Designing a helical minibinder against YtxJ

The surface this binder covers is made of several loops and two short stretches of helix, and it offers arginines, small polar groups and an exposed tryptophan. It belongs to the bacillithiol system protein YtxJ from unclassified Acidobacteriota, and the sequence used may be one domain of the protein. All structures here are computed, so read every effect on binding as a prediction rather than a measurement.

Target sequence: MPGIEIVTQPSEWQALRELSRTRPVWLLKHSTTCGISAAARREYERFAATAAPGEAPRFALVEVQPSRALCRQIAAETGIPHESPQVLLLRGGEVVWNASHWGITTDALARAGRPV

Starting binder, 71 residues: SREEKLRKIEQEFEEDLGDFFRQMKALFEHYRDQRRRAVRGADRDFMRNYRSLMRSLRRIMREFERRKAAQ

Structure prediction before any mutation:
Amino acid sequence: MPGIEIVTQPSEWQALRELSRTRPVWLLKHSTTCGISAAARREYERFAATAAPGEAPRFALVEVQPSRALCRQIAAETGIPHESPQVLLLRGGEVVWNASHWGITTDALARAGRPV
Amino acid sequence: SREEKLRKIEQEFEEDLGDFFRQMKALFEHYRDQRRRAVRGADRDFMRNYRSLMRSLRRIMREFERRKAAQ
Repeated sequence: MPGIEIVTQPSEWQALRELSRTRPVWLLKHSTTCGISAAARREYERFAATAAPGEAPRFALVEVQPSRALCRQIAAETGIPHESPQVLLLRGGEVVWNASHWGITTDALARAGRPV
Repeated sequence: SREEKLRKIEQEFEEDLGDFFRQMKALFEHYRDQRRRAVRGADRDFMRNYRSLMRSLRRIMREFERRKAAQ
């Protein structure tokens, strides 16, 4: 799945936070255990596929069950209570938008991702 | 230690249950919205998602018991 990197380590998360200071960074918290998460992942992948070259945002995914401690760390550092599925949009090292469950649609992501 | 491992197993079980209950709540809210808007296929979509969530719950319970037994 080109263009979406799977994140497992705290150092990878910190690098994405820093990168968000120069380009938008998207992160999906994905649970492997239910159809709700699968549907949200398809919406996320569809949105990621529309990214234009040049100022392309970065797209990442963390799998909740294998990376529980990282998911807790993300919630603690961002102040966004953990949910799955959940999408975070980072700019400037901070979460500027998030959505969970059926709030995760390609249209909602496109609206949130428009330049400010 | 065995006790530290059991505490970790219990914590992760509680996290999975929390996610499950939030997902179930979101499913009922989504279904209610679909019914209010007369969305075609709302009942079928609800039952499909409900079955998927119940499979997840059974997996969460089995894994919890399996991990405890391994200690």

The binder's first helix runs from the target's R68 and R72, past the loop holding S84, to H101 and W102. Its second helix lies against the target's T33, G35 and I36. Each step edits the incumbent, the best binder so far, and is compared with it.

The first step is L53I/R59K, in the second helix, where L53 rests against target I36 and R59 against target T33. The predicted interface is about as good as the incumbent's, so the starting design stays. I53 still meets I36, while K59 only grazes T33, and binder R22 and Q23 pick up contacts with target E83 and I36. Both edits preserve the side chain's chemical character, which probably explains the tolerance.

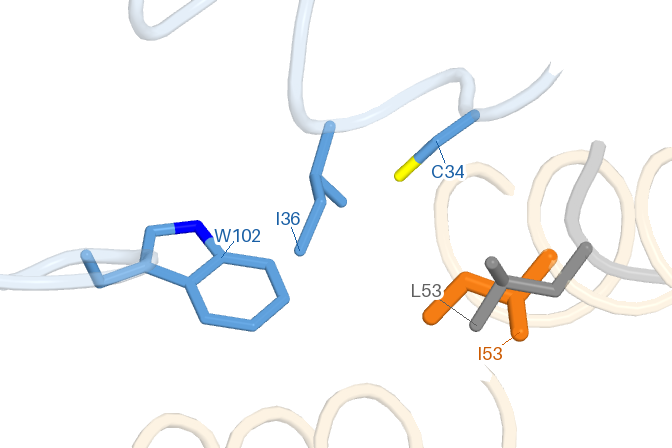
L53I is shown with target C34, I36 and W102, with the old side chain in gray, the new one in orange and target residues in blue. Each close-up shows one of several predicted models, with close polar atoms joined by dashes; some don't hold up in repeat predictions, and the text doesn't count them.

Next comes L27V/H30M. Both original residues lie against target W102, and H30 also hydrogen bonds to it. With these edits in place, the modelled binder falls far short of the incumbent. V27 touches target I36 instead, M30 keeps the packing without the hydrogen bond, and binder A26 loses W102. The weakened hold on the tryptophan is a likely cause, though neither edit can be blamed alone.

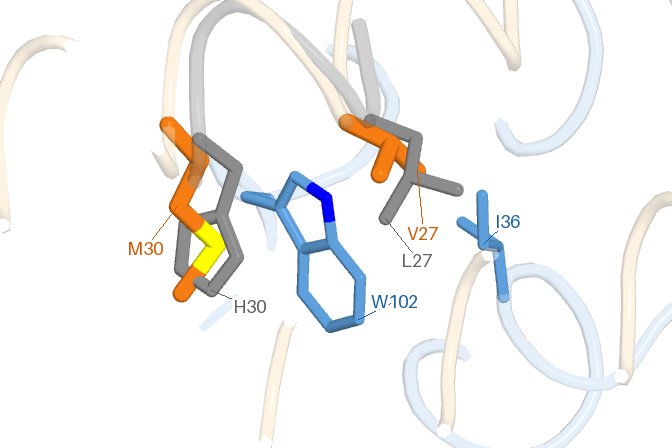
L27V and H30M are shown with target I36 and W102.

Q11N/R22Q alters two fringe residues of the first helix: Q11 brushes target R72, and R22 brushes target H82, E83 and H101. The predicted effect on binding is neutral, and the edits are not kept. N11 has no lasting contact, Q22 stays on the fringe, and binder Q23 gains target I36. Neither original side chain seems to contribute much.

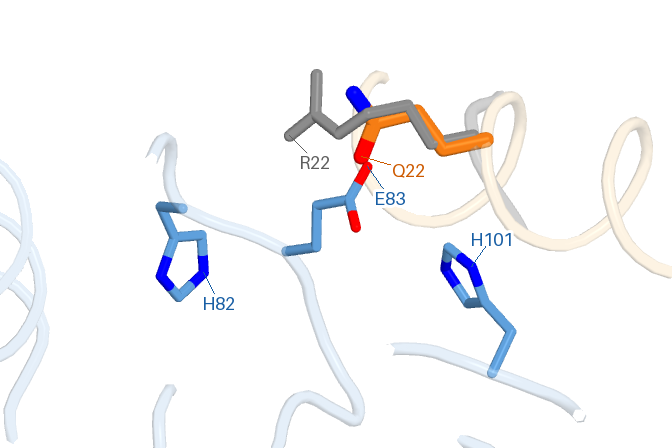
R22Q is shown with target H82, E83 and H101.

R22Y/H30W puts larger rings at the lightly engaged R22 and at H30, the partner of target W102. The computed interface is much poorer than the incumbent's. The variant has no reliable placement on the target, so its contacts cannot be read. Crowding is plausible, from either edit or both.

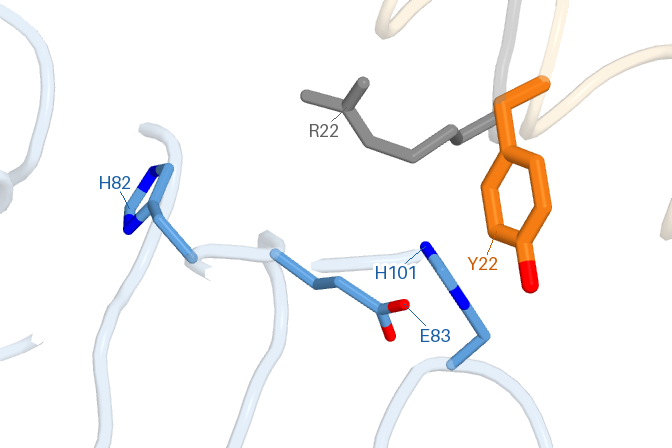
R22Y is shown with target H82, E83 and H101.

E12D/R22Y pairs the same tyrosine at fringe position 22 with a shorter acid at E12, which meets target R68 through packing, a salt bridge and a backbone hydrogen bond. This binder is predicted to underperform the incumbent by a wide margin. D12 keeps all but the hydrogen bond, and Y22 just reaches target H101. These small changes do not explain the drop, although tyrosine 22 is common to this step and the previous one.

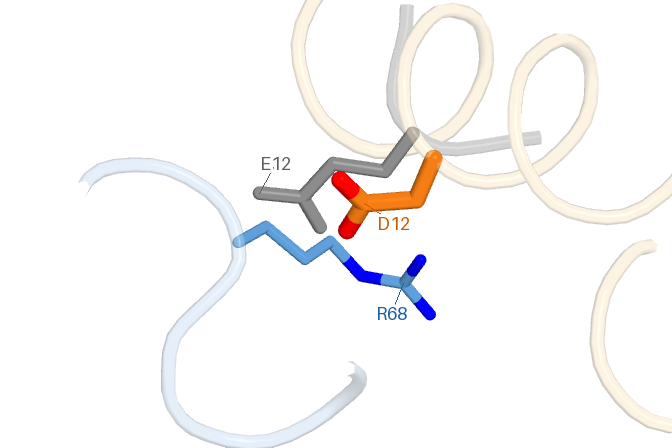
E12D is shown with target R68.

E12N, on its own, removes the charge from that same partner of target R68. Its computed effect on binding is neutral, and the starting design remains the incumbent. N12 still leans on R68 without the salt bridge or hydrogen bond, suggesting that both are dispensable in this setting.

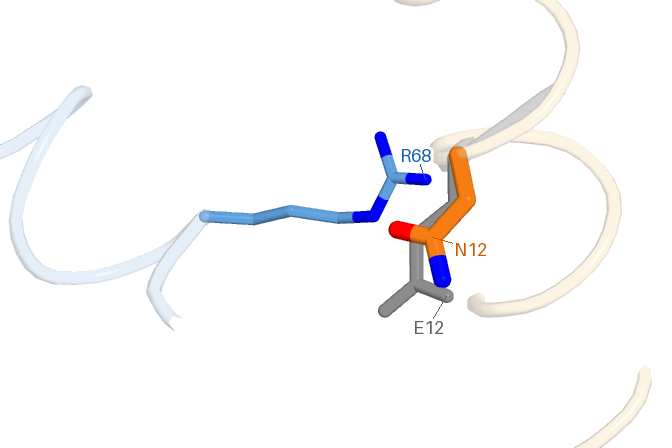
E12N is shown with target R68.

L27F/L53S changes two leucines, L27 against target W102 and L53 against target I36. The predicted interface is far weaker than the incumbent's. F27 spans I36 and W102, but S53 hardly reaches I36 and binder A26 loses W102. Binder Q23 gains target S84 and P85, and binder I60 gains target T33. Extra contacts apparently cannot make up for a stripped hydrophobic side chain, an oversized ring, or both.

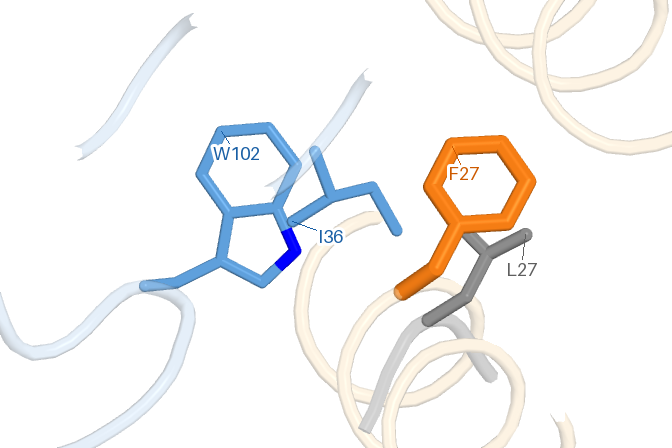
L27F is shown with target I36 and W102.

In E15M/R22S, the first edit replaces a glutamate that forms salt bridges with target R68 and R72, and the second trims the arginine skirting target H82, E83 and H101. The modelled binder outbinds the incumbent and takes its place, carrying both edits forward. M15 lies against target R68, R72 and H82, S22 stays peripheral, and binder D19 gains a hydrogen bond to the backbone of target S84. Arginine has a nonpolar stem beneath its charged tip, and packing methionine there may be worth more than exposed salt bridges. The edits arrive together, however, so the credit cannot be divided.

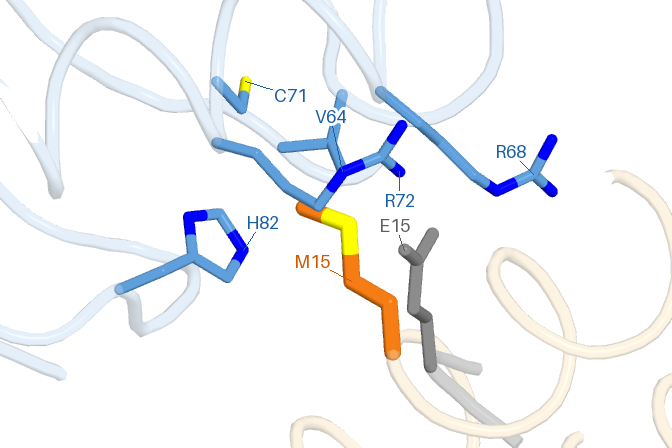
E15M is shown with target V64, R68, C71, R72 and H82.

D16V/H30V places valine at both ends of the first helix's contact strip, where D16 forms a salt bridge with target R68 and H30 holds target W102. The predicted effect on binding is strongly negative. No dependable pose emerges. Valine can supply neither polar interaction and is a poor helix former, so either edit could be responsible.

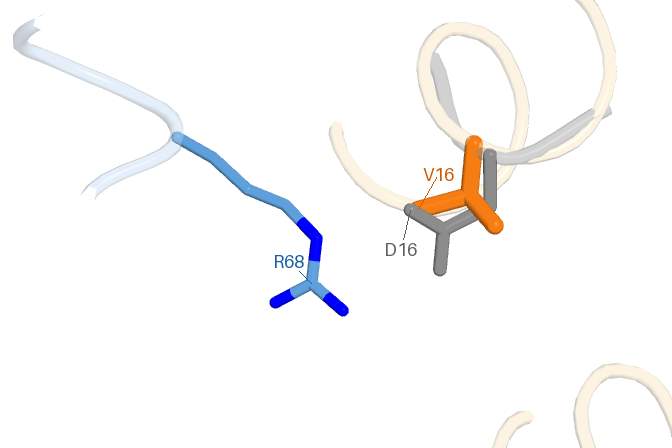
D16V, laid onto the earlier design's pose, is shown with target R68.

D19E/S22G lengthens the acid that hydrogen bonds to target H82 and S84, and removes a serine that only skims target E83 and H101. The computed interface is on a par with the incumbent's, which stays. E19 bonds to target Q65, H82 and S84 and packs on the latter two, but lacks the bond to the S84 backbone. G22 barely meets H101. Position 19 seems to accept either acid, and position 22 to need little side chain.

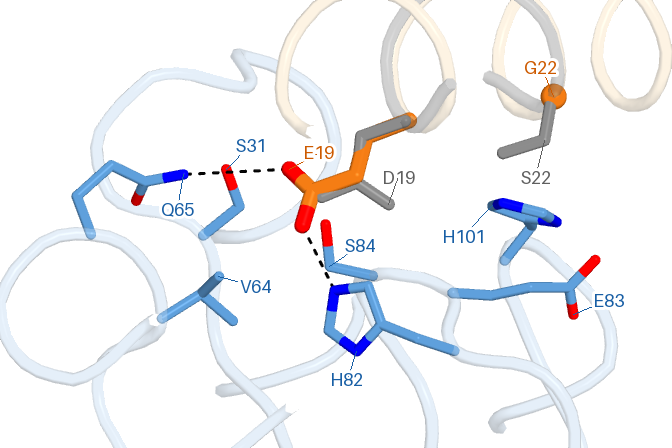
D19E and S22G are shown with target residues including Q65, H82, S84 and H101.

D19W alone puts a bulky ring in place of that aspartate bonded to target H82 and S84. The binder is predicted to trail the incumbent badly, and it cannot be placed with confidence. Tryptophan probably neither fits against this loop nor replaces the carboxylate as a hydrogen bond acceptor.

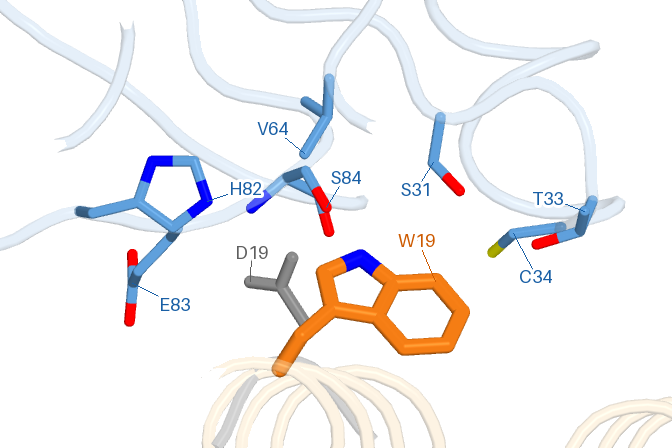
D19W, laid onto the earlier design's pose, is shown with target residues including H82, E83 and S84.

E12D now comes by itself, at a point where E12 packs on target R68 and forms a salt bridge with it. The predicted effect on binding is positive, and this design becomes the incumbent. D12 still touches R68 but pairs its charge with target R72, while binder D16 packs on R68 and binder E63 gains a salt bridge to it. The shorter acid seems to share the arginines out better, taking up R72, which lost a partner with E15M. This adds to the suspicion of tyrosine in E12D/R22Y, though the background has since changed.

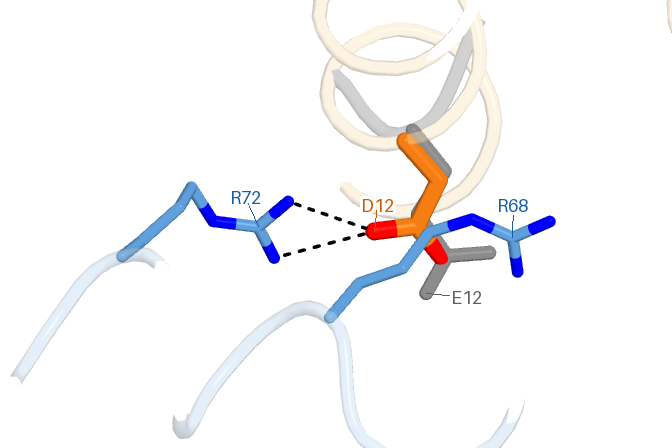
E12D is shown with target R68 and R72.

Q23K/L53M edits both helices. Q23 rests on target C34 and hydrogen bonds to the side chain and backbone of target S84, while L53 covers target I36. The modelled interface is worse than the incumbent's. K23 keeps the glutamine's contacts, but M53 scarcely touches I36. Binder D19 and S22 gain contacts with target E83, while the hydrogen bonds from binder D19 to target H82 and from binder H30 to target W102 disappear. Looser packing and a small shift may both contribute, and neither edit is isolated.

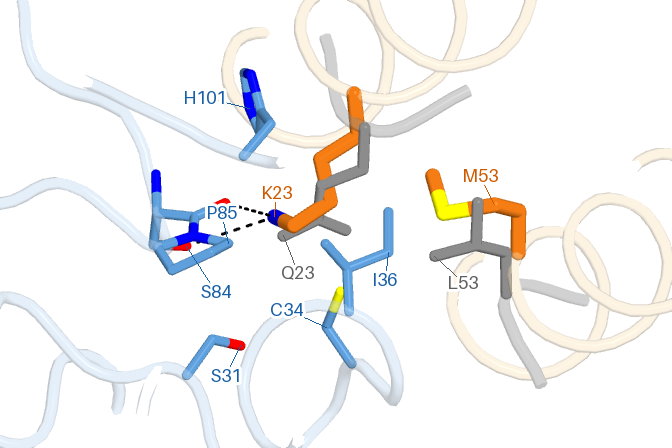
Q23K and L53M are shown with target residues including C34, I36 and S84.

D16Y replaces the aspartate that now both packs on target R68 and pairs with its charge. With this edit, the binder is expected to underperform the incumbent. Y16 finds no steady partner. Contacts elsewhere reshuffle: binder D19 trades target H82 for E83, for example, and binder Q23 and R59 lose their packing on target C34 and T33. The lost salt bridge probably helps hold the helix in position.

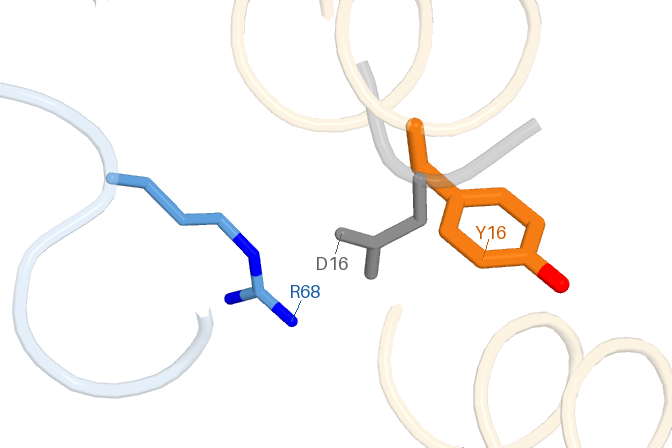
D16Y is shown with target R68.

M15R changes the methionine nestled among target R68, C71, R72 and H82. The computed effect on binding is sharply negative. R15 retains only R72, bringing two positive charges together. Binder D12 switches its salt bridge from R72 to R68, binder D16 stops packing on R68, and binder D19 loses its bond to the backbone of target S84. Repulsion and lost packing together are the likely cause.

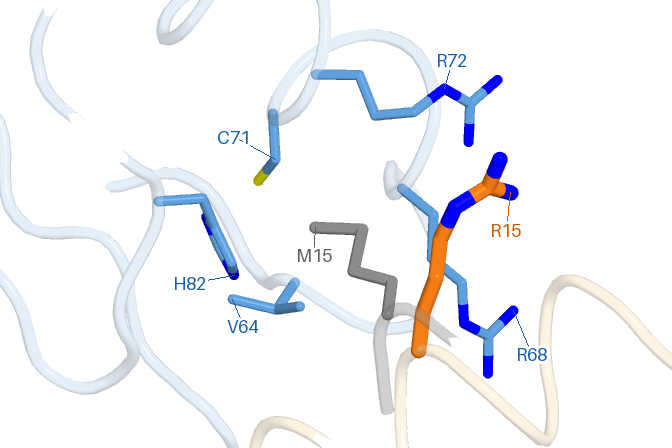
M15R is shown with target V64, R68, C71, R72 and H82.

S52G removes a second-helix serine that hydrogen bonds to the backbone of target G35. The predicted interface roughly equals the incumbent's, and the edit is not kept. G52 makes no lasting contact and binder Q23 slips off target C34, so these two interactions appear to matter little.

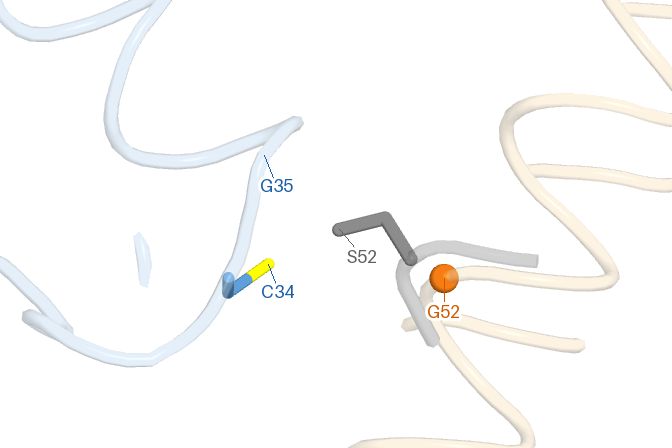
S52G is shown with target C34 and G35.

D19Y/S56V replaces two hydrogen bonding residues, D19 at target H82 and S84, and S56 at the backbone of target T33. The modelled binder lags far behind the incumbent and has no trustworthy pose. This echoes D19W, suggesting again that a ring is unwelcome at position 19, although losing the serine hydroxyl may add to the cost.

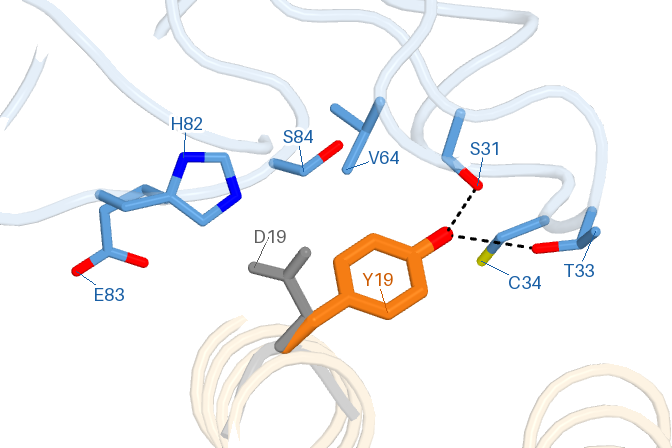
D19Y is shown with target residues including T33, H82, E83 and S84.

The best design overall carries E12D/E15M/R22S. It is predicted to bind far better than the starting design, with a confidently modelled interface.

Final binder: SREEKLRKIEQDFEMDLGDFFSQMKALFEHYRDQRRRAVRGADRDFMRNYRSLMRSLRRIMREFERRKAAQ

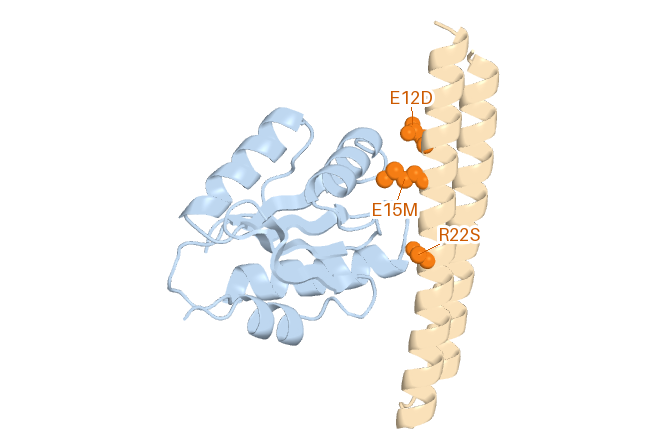
The final complex shows the target in pale blue and the binder in pale orange, with the E12D, E15M and R22S side chains as orange spheres.

Around target R68 and R72, the predictions favor acids flanking a nonpolar side chain: aspartate at binder positions 12 and 16, methionine at 15, and support from binder E63. They disfavor arginine at 15 and tyrosine at 16. At target H82 and S84, they favor an acid rather than a ring at binder position 19, with Q23 adding hydrogen bonds. Position 22 tolerates serine, glutamine or glycine, whereas both variants with tyrosine there fare poorly.

At target W102, the predictions favor keeping binder A26, L27 and H30, and at target I36, leucine or isoleucine at binder position 53. These preferences rest on paired edits and are less certain, as is keeping binder S56 against target T33. Binder positions 11, 52 and 59 appear more forgiving. Overall, the predicted best fit comes from compact acids and snug nonpolar packing, without new aromatic bulk or added positive charge beside the target's arginines.